Scientist: The target is a YlxR domain-containing protein from Mycoplasmatota, possibly just one domain of it. Its sequence is: MNEKNKIPYTRKCIITNEIVNHELLIRFDYNKSKNEVNLDLDRTLKGRGCYMLLNVENWTKAKKTKALNRAFRTNVSKETYDKIDKIIQEVLNEQEKYKN

The starting binder is a nanobody, numbered sequentially rather than by an antibody scheme: QVQLVESGGGLVQAGGTLKLSCAASGSISRMALVAWYRQAPGKQRELVASILGPGMINYADSVKGRFTISKDNAENTLYLRMNSLKPEDTAVYYCKARRFSENDSAKYWGQGTQVTVSS

Computed backbone of the complex, before any changes:
């Protein structure tokens, strides 16, 4: 039996509202003291998190609706969205190669 | 800087099982994506399986249900367990690791290990 378990916690996707194992979501981090929002792919940042199922549709909607602004209740600059977008586009391209 | 070394390839009959290992000789604890790719003769290199972050796993449709990707952060090693092998799985298998950063993305490839599945 797998008894030495760390029961994984669940989180809500900020776009679809689906509640899933947090390991299936990408994490965004808000550092309140520095007022900084960053993509946290390797799960090393210590701020408040919000989470999203990663696909082209969800990220497009997140940008158009300023989902990070709502989730963190702060103004997230265009420059921050653009920085995160560049990284997300690279990740999406990697995951979609040869999927067809 | 990270060096990746694959092992565990070989010749196996169809229906057989192999387990590939990819040992990292540098730190991969901060690599946001780790993956296995393969390249058959005359074909493009294709993604087989990947892990993004702590556990977002993707598989190519051709291997779903037969292959299992995993990693051991303490041993700095990525694995691919391949069950129910078919001749179509014959390829050189490559390990990949990527860091994503705003300045530059680091990516590292192994040298590959040959898997040959006979009928």
């Amino acid at each position: 039996m797998n008894e030495k378990n760390k029961i994984p916690y669940t989180r809500k996707c900020i776009i679809t509202n689906e509640i899933v194992n947090h390991e299936l979501l990408i994490r965004f981090d808000y550092n309140k003291s520095k007022n900084e929002v960053n993509l946290d792919l390797d799960r090393t940042l210590k701020g408040r998190g919000c989470y999203m199922l990663l696909n082209v549709e969800n990220w497009t909607k997140a940008k158009k609706t300023k989902a990070l602004n709502r989730a963190f209740r702060t103004n997230v600059s265009k420059e921050t969205y653009d920085k995160i977008d560049k990284i997300i586009q690279e990740v999406l391209n990697e995951q979609e190669k040869y999927k067809n | 800087q990270v060096q990746l070394v694959e092992s565990g390839g070989g010749l196996v009959q169809a229906g057989g099982t192999l387990k590939l290992s990819c040992a990292a000789s540098g730190s991969i604890s901060r690599m946001a994506l780790v993956a296995w790719y393969r390249q058959a003769p005359g074909k493009q290199r294709e993604l087989v399986a990947s892990i993004l972050g702590p556990g977002m796993i993707n598989y190519a449709d051709s291997v779903k249900g037969r292959f299992t990707i995993s990693k051991d952060n303490a041993e700095n090693t990525l694995y691919l367990r391949m069950n129910s092998l078919k001749p179509e799985d014959t390829a050189v298998y490559y390990c990949k690791a990527r860091r994503f950063s705003e300045n530059d993305s680091a990516k590292y490839w192994g040298q590959g290990t040959q898997v040959t599945v006979s009928s």

Where does it sit?

Colleague: On a largely helical surface, where the target's I87, V91 and loop residue L41 lie among charged side chains such as E90 and E94. Every structure and outcome here is computed, not measured.

Scientist: The first round is A32S+N58V. In CDR1, A32 packs on target L41; in CDR2, N58 grazes target Q95. Is binding predicted to improve?

Colleague: No, it worsens. S32 adds a hydrogen bond to target D42, but V58 makes no steady contact and binder M56 loses target L25. The start remains the parent.

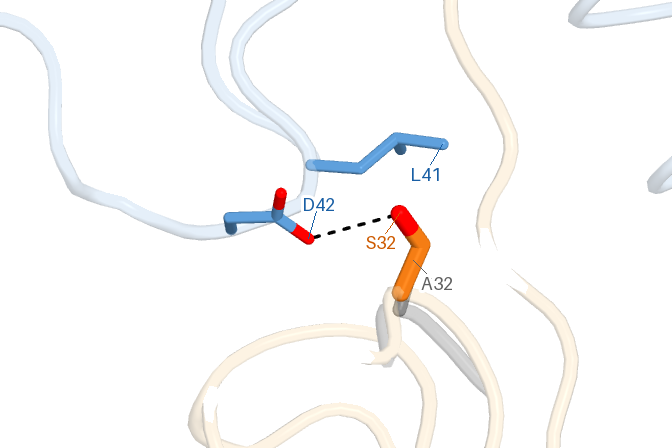
A32S beside target L41 and D42, with the old side chain gray, the new one orange and target residues blue. Throughout, dashed lines are the polar contacts of just the one model drawn; a bond that most other predictions lack is treated as absent in the text.

Scientist: Take G53D+P54I+R98E+F100L. In CDR2, G53 brushes target L41, and P54 meets target E23 and R43. In CDR3, R98 salt-bridges target E90 and E94, while F100 covers target L41, I87, E90 and V91. What is the predicted consequence?

Colleague: Greatly reduced binding, with no reliable placement. E98 may repel the target's glutamates, though any of the edits could contribute.

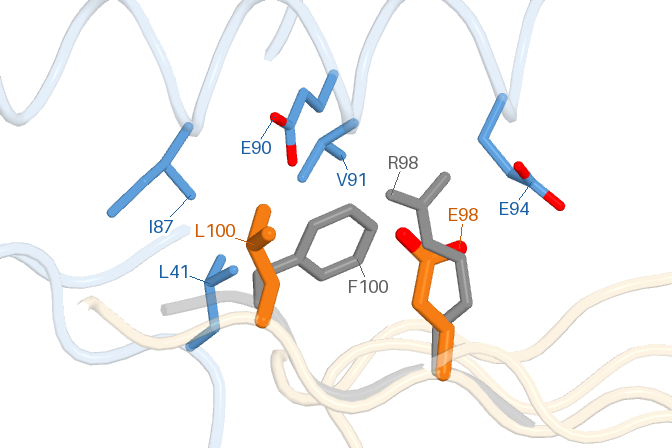
F100L and R98E, overlaid on the earlier pose, with target L41, I87, E90, V91 and E94.

Scientist: With G53R+R98P, replacing that same glycine and salt-bridging arginine, is the modelled binder stronger or weaker?

Colleague: Much weaker, again without a dependable pose. Arginine may crowd the glycine's space, and proline may distort CDR3.

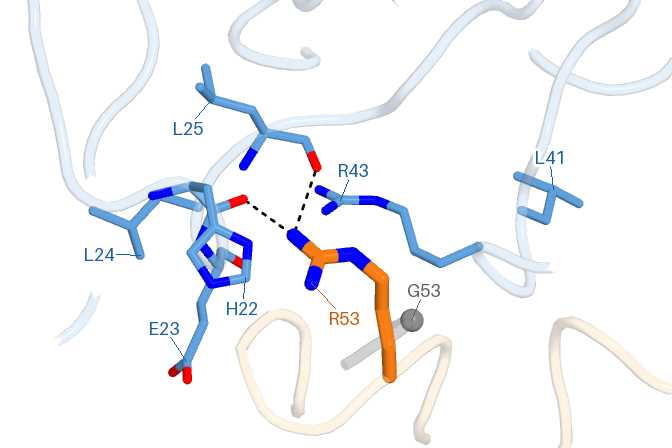
G53R with target H22, E23, L24, L25, L41 and R43.

Scientist: Does N58V alone, replacing the asparagine that grazes target Q95, improve predicted binding?

Colleague: No, it makes it worse, and the pose becomes uncertain. So slight an original contact doesn't explain that.

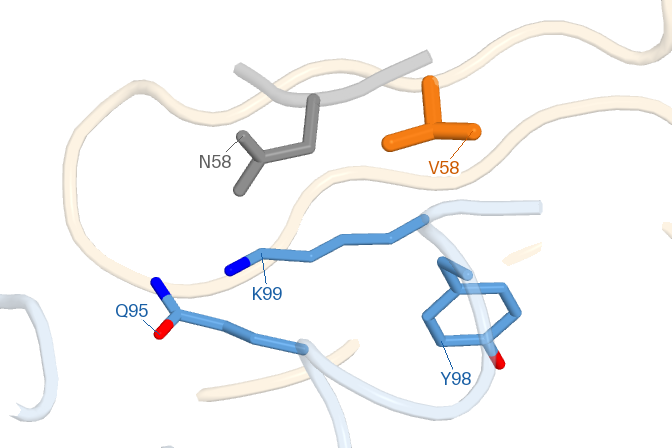
N58V with target Q95, Y98 and K99.

Scientist: Summarise the prediction for G55N+F100K. In CDR2, G55 lightly touches target E23 and L24; F100 covers the patch around target V91.

Colleague: Sharply reduced binding, with no trustworthy pose. Lysine probably suits that greasy patch poorly, though losing glycine's flexibility could also matter.

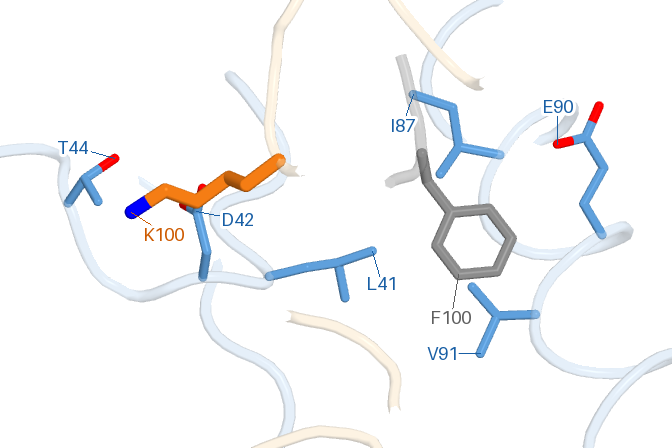
F100K, overlaid on the earlier pose, with target L41, D42, T44, I87, E90 and V91.

Scientist: Consider R30F+G53S+R98K+F100Y. In CDR1, R30 skims target D42 and T44; the others hold the contacts described already. Stronger or weaker?

Colleague: Predicted weaker. F30 packs on target D42 and T44, S53 bonds to target L41's backbone, and Y100 bonds to target E94. But the pose shifts, K98 bridges only E94, and framework Y37 loses its bond to that glutamate. The new contacts apparently don't compensate.

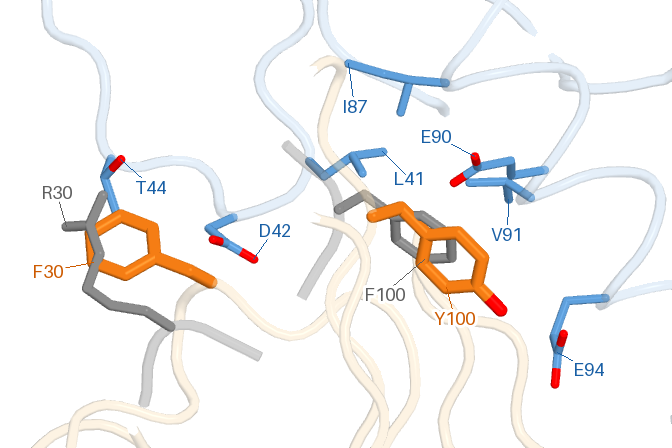
F100Y and R30F with target L41, D42, T44, I87, E90, V91 and E94.

Scientist: Next is M56I+F100Y. In CDR2, M56 packs on target L24 and L25 and makes a backbone bond with target E23; F100 lies on the hydrophobic patch. Does predicted binding improve?

Colleague: Yes, and this becomes the parent. I56 also reaches target I26, while binder G55 takes over the backbone bond. Y100 keeps target L41, I87 and V91 and hydrogen-bonds to E94. Tyrosine plausibly suits a greasy patch with an acidic rim, but the edits share the credit.

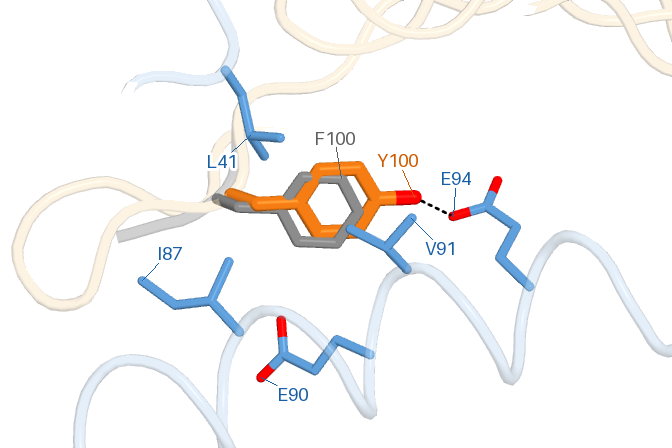
F100Y with target L41, I87, E90, V91 and E94.

Scientist: What is the computed effect of N58V on this parent, where N58 grazes target Q95 and K99?

Colleague: Greatly reduced binding. V58 packs on Q95, but binder Y100 loses its bond to target E94, perhaps through a subtle repositioning.

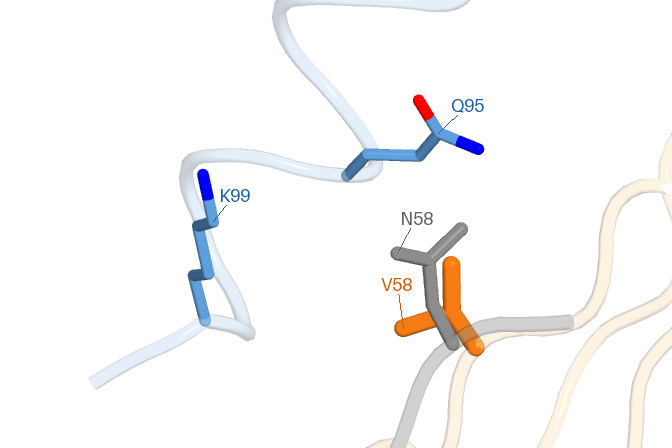
N58V with target Q95 and K99.

Scientist: And A32S alone, where alanine rests on target L41: stronger or weaker?

Colleague: Stronger in the prediction, so it is carried forward. Serine keeps that packing and hydrogen-bonds to target D42, probably because it adds a hydroxyl with little bulk. Its earlier pairing with N58V seems to have masked a benefit.

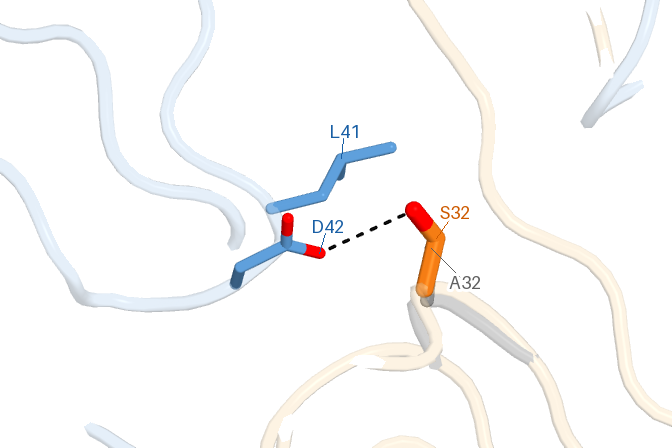
A32S with target L41 and D42.

Scientist: R30 only brushes target D42. Does R30Y improve modelled binding?

Colleague: No, it worsens. Tyrosine is just as peripheral, and binder G55 loses its backbone bond to target E23. The local contacts don't explain that distant loss.

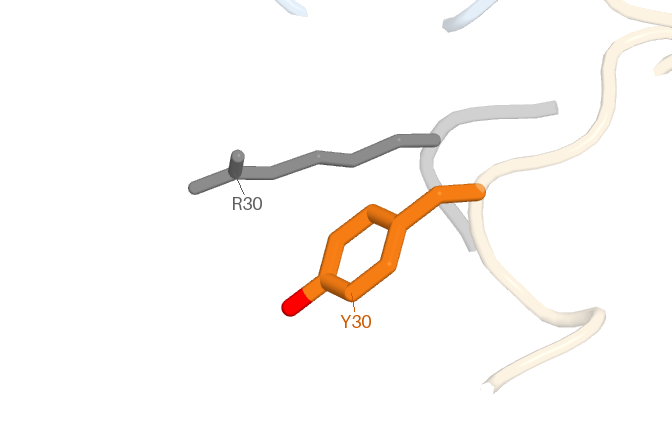
R30Y, with no target residue close enough to draw.

Scientist: Summarise G55Y+Y59R+S101G+S105L. G55 bonds to target E23, and CDR2's Y59 has no steady partner. In CDR3, S101 grazes target I87 and S105 hydrogen-bonds to target E90.

Colleague: Predicted binding falls steeply. Y55 packs on target H22, E23 and R43, but the bonds from 55 and 105 vanish, the pose shifts, and binder S32 loses its contacts. Bulk at 55 may displace the loop, though that edit isn't isolated.

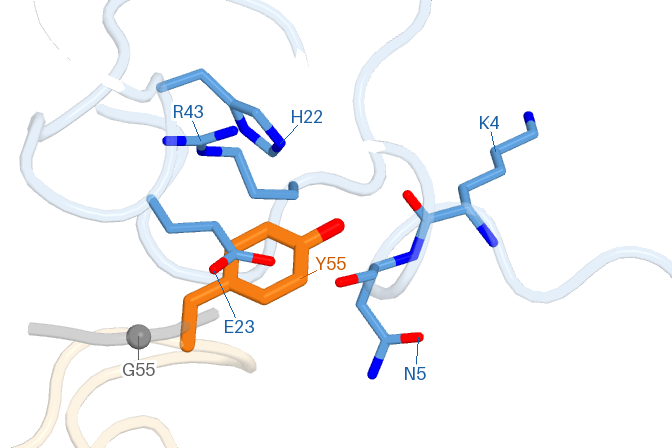
G55Y with target K4, N5, H22, E23 and R43.

Scientist: I56 nestles against target L24, L25 and I26. Would I56Y be stronger or weaker?

Colleague: Far weaker by prediction, with no settled pose. This spot accepts methionine or isoleucine, so a rigid, polar-tipped ring probably fits badly.

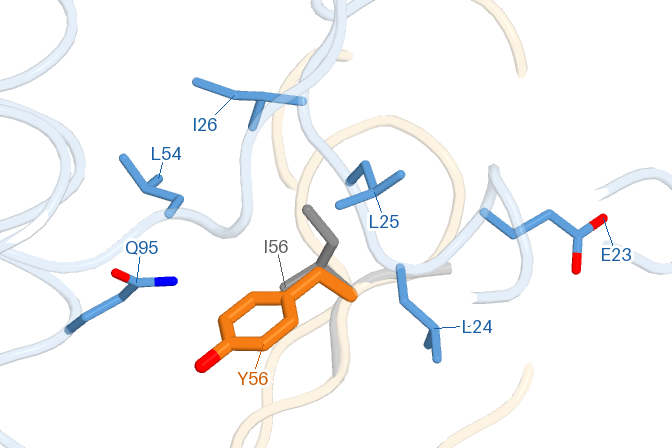
I56Y, overlaid on the earlier pose, with target E23, L24, L25, I26, L54 and Q95.

Scientist: P54 packs on target E23 and R43. Is P54W expected to improve binding?

Colleague: No, it makes it much worse. Tryptophan contacts target K4 and R43 but leaves E23, and binder G55's backbone bond goes too. Proline may shape the loop for that bond.

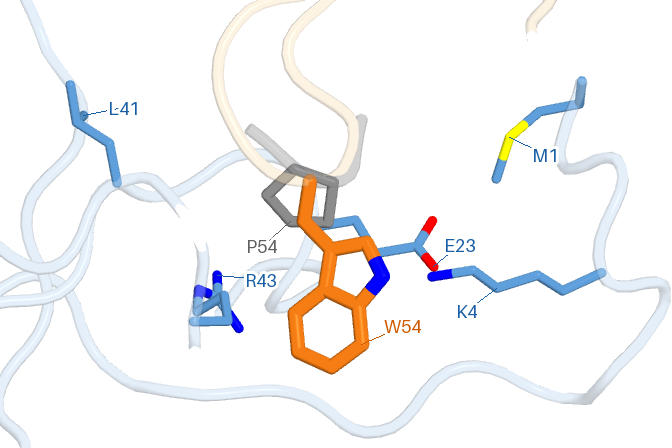
P54W with target M1, K4, E23, L41 and R43.

Scientist: Y100 spans target L41, I87, E90 and V91 and bonds to E94. What does Y100N do?

Colleague: It greatly reduces predicted binding. Asparagine reaches only L41, and binder S32 loses its bond to target D42. A short polar side chain presumably leaves the patch uncovered.

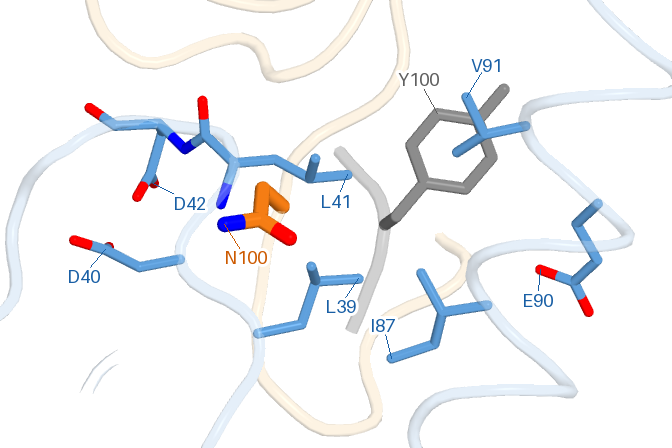
Y100N with target L39, D40, L41, D42, I87, E90 and V91.

Scientist: Now N58V+R98I+E102V+N103D. N58 grazes target Q95, and R98 bridges target E90 and E94. In CDR3, E102 skims target N38, K83 and I87, while N103 has no steady contact. Stronger or weaker?

Colleague: Predicted stronger, making it the new parent. V58 packs on target Q95, I98 on E94 and V102 on K83. V102's backbone bonds to target K86, which D103 grazes. Binder L33, Y37 and K96 also gain contacts at target E94 and Q95. Packing along those side chains may replace the salt bridges, but no edit can be singled out, and N58V hurt alone.

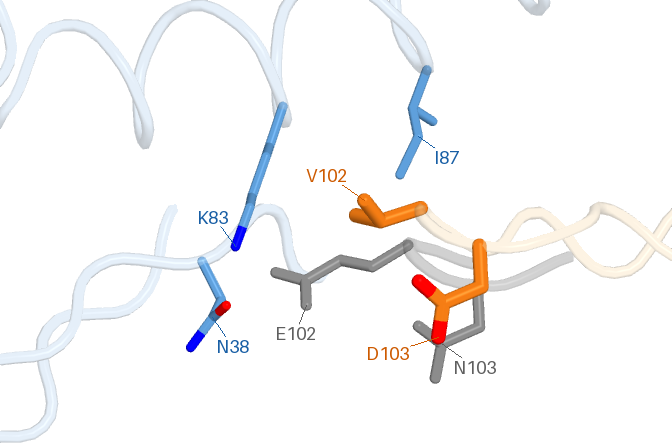
E102V and N103D with target N38, K83 and I87.

Scientist: Try L33M+L52I+V58I+V102F. CDR1's L33 packs on target E94 and Q95, CDR2's L52 on target L41 and V91, V58 on Q95, and V102 on K83. Does predicted binding improve?

Colleague: No, it gets much worse. M33 loses target Q95, I52 trades L41 for Q95, I58 keeps Q95, and F102 adds packing on K86. Binder Y37 loses its bond to target E94's backbone, and K96 its packing there. Shape seems to matter even among hydrophobic residues.

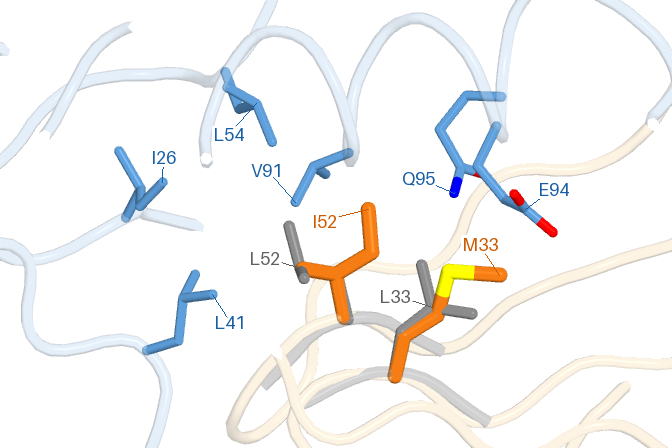
L52I and L33M with target I26, L41, L54, V91, E94 and Q95.

Scientist: Which design is best overall?

Colleague: The one carrying A32S+M56I+N58V+R98I+F100Y+E102V+N103D, predicted to bind far better than the start, with a confidently modelled interface: QVQLVESGGGLVQAGGTLKLSCAASGSISRMSLVAWYRQAPGKQRELVASILGPGIIVYADSVKGRFTISKDNAENTLYLRMNSLKPEDTAVYYCKAIRYSVDDSAKYWGQGTQVTVSS

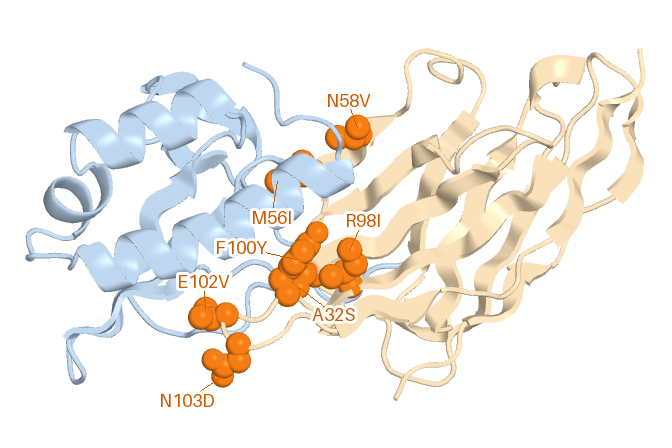
The final complex, target pale blue and binder pale orange, with side chains that differ from the start as orange spheres.

Scientist: So what does this target want?

Colleague: The predictions favor an aromatic at binder 100 over target L41, I87 and V91, supported by binder L52 and a small serine at 32. The side-chain bonds from S32 and Y100 are absent from the final model, so neither looks essential. They favor an aliphatic residue at 56 against target L24 and L25, with binder P54 and G55 preserving the backbone bond to target E23.

Along the target's helix, binder Y37, K96 and S105 supply polar partners for E94 and E90, while binder L33, V58, I98 and V102 provide packing, the last three favored only as a set with D103. The predictions discourage bulk at binder 53 to 55, tyrosine at 56, short or charged residues at 100, and N58V on its own.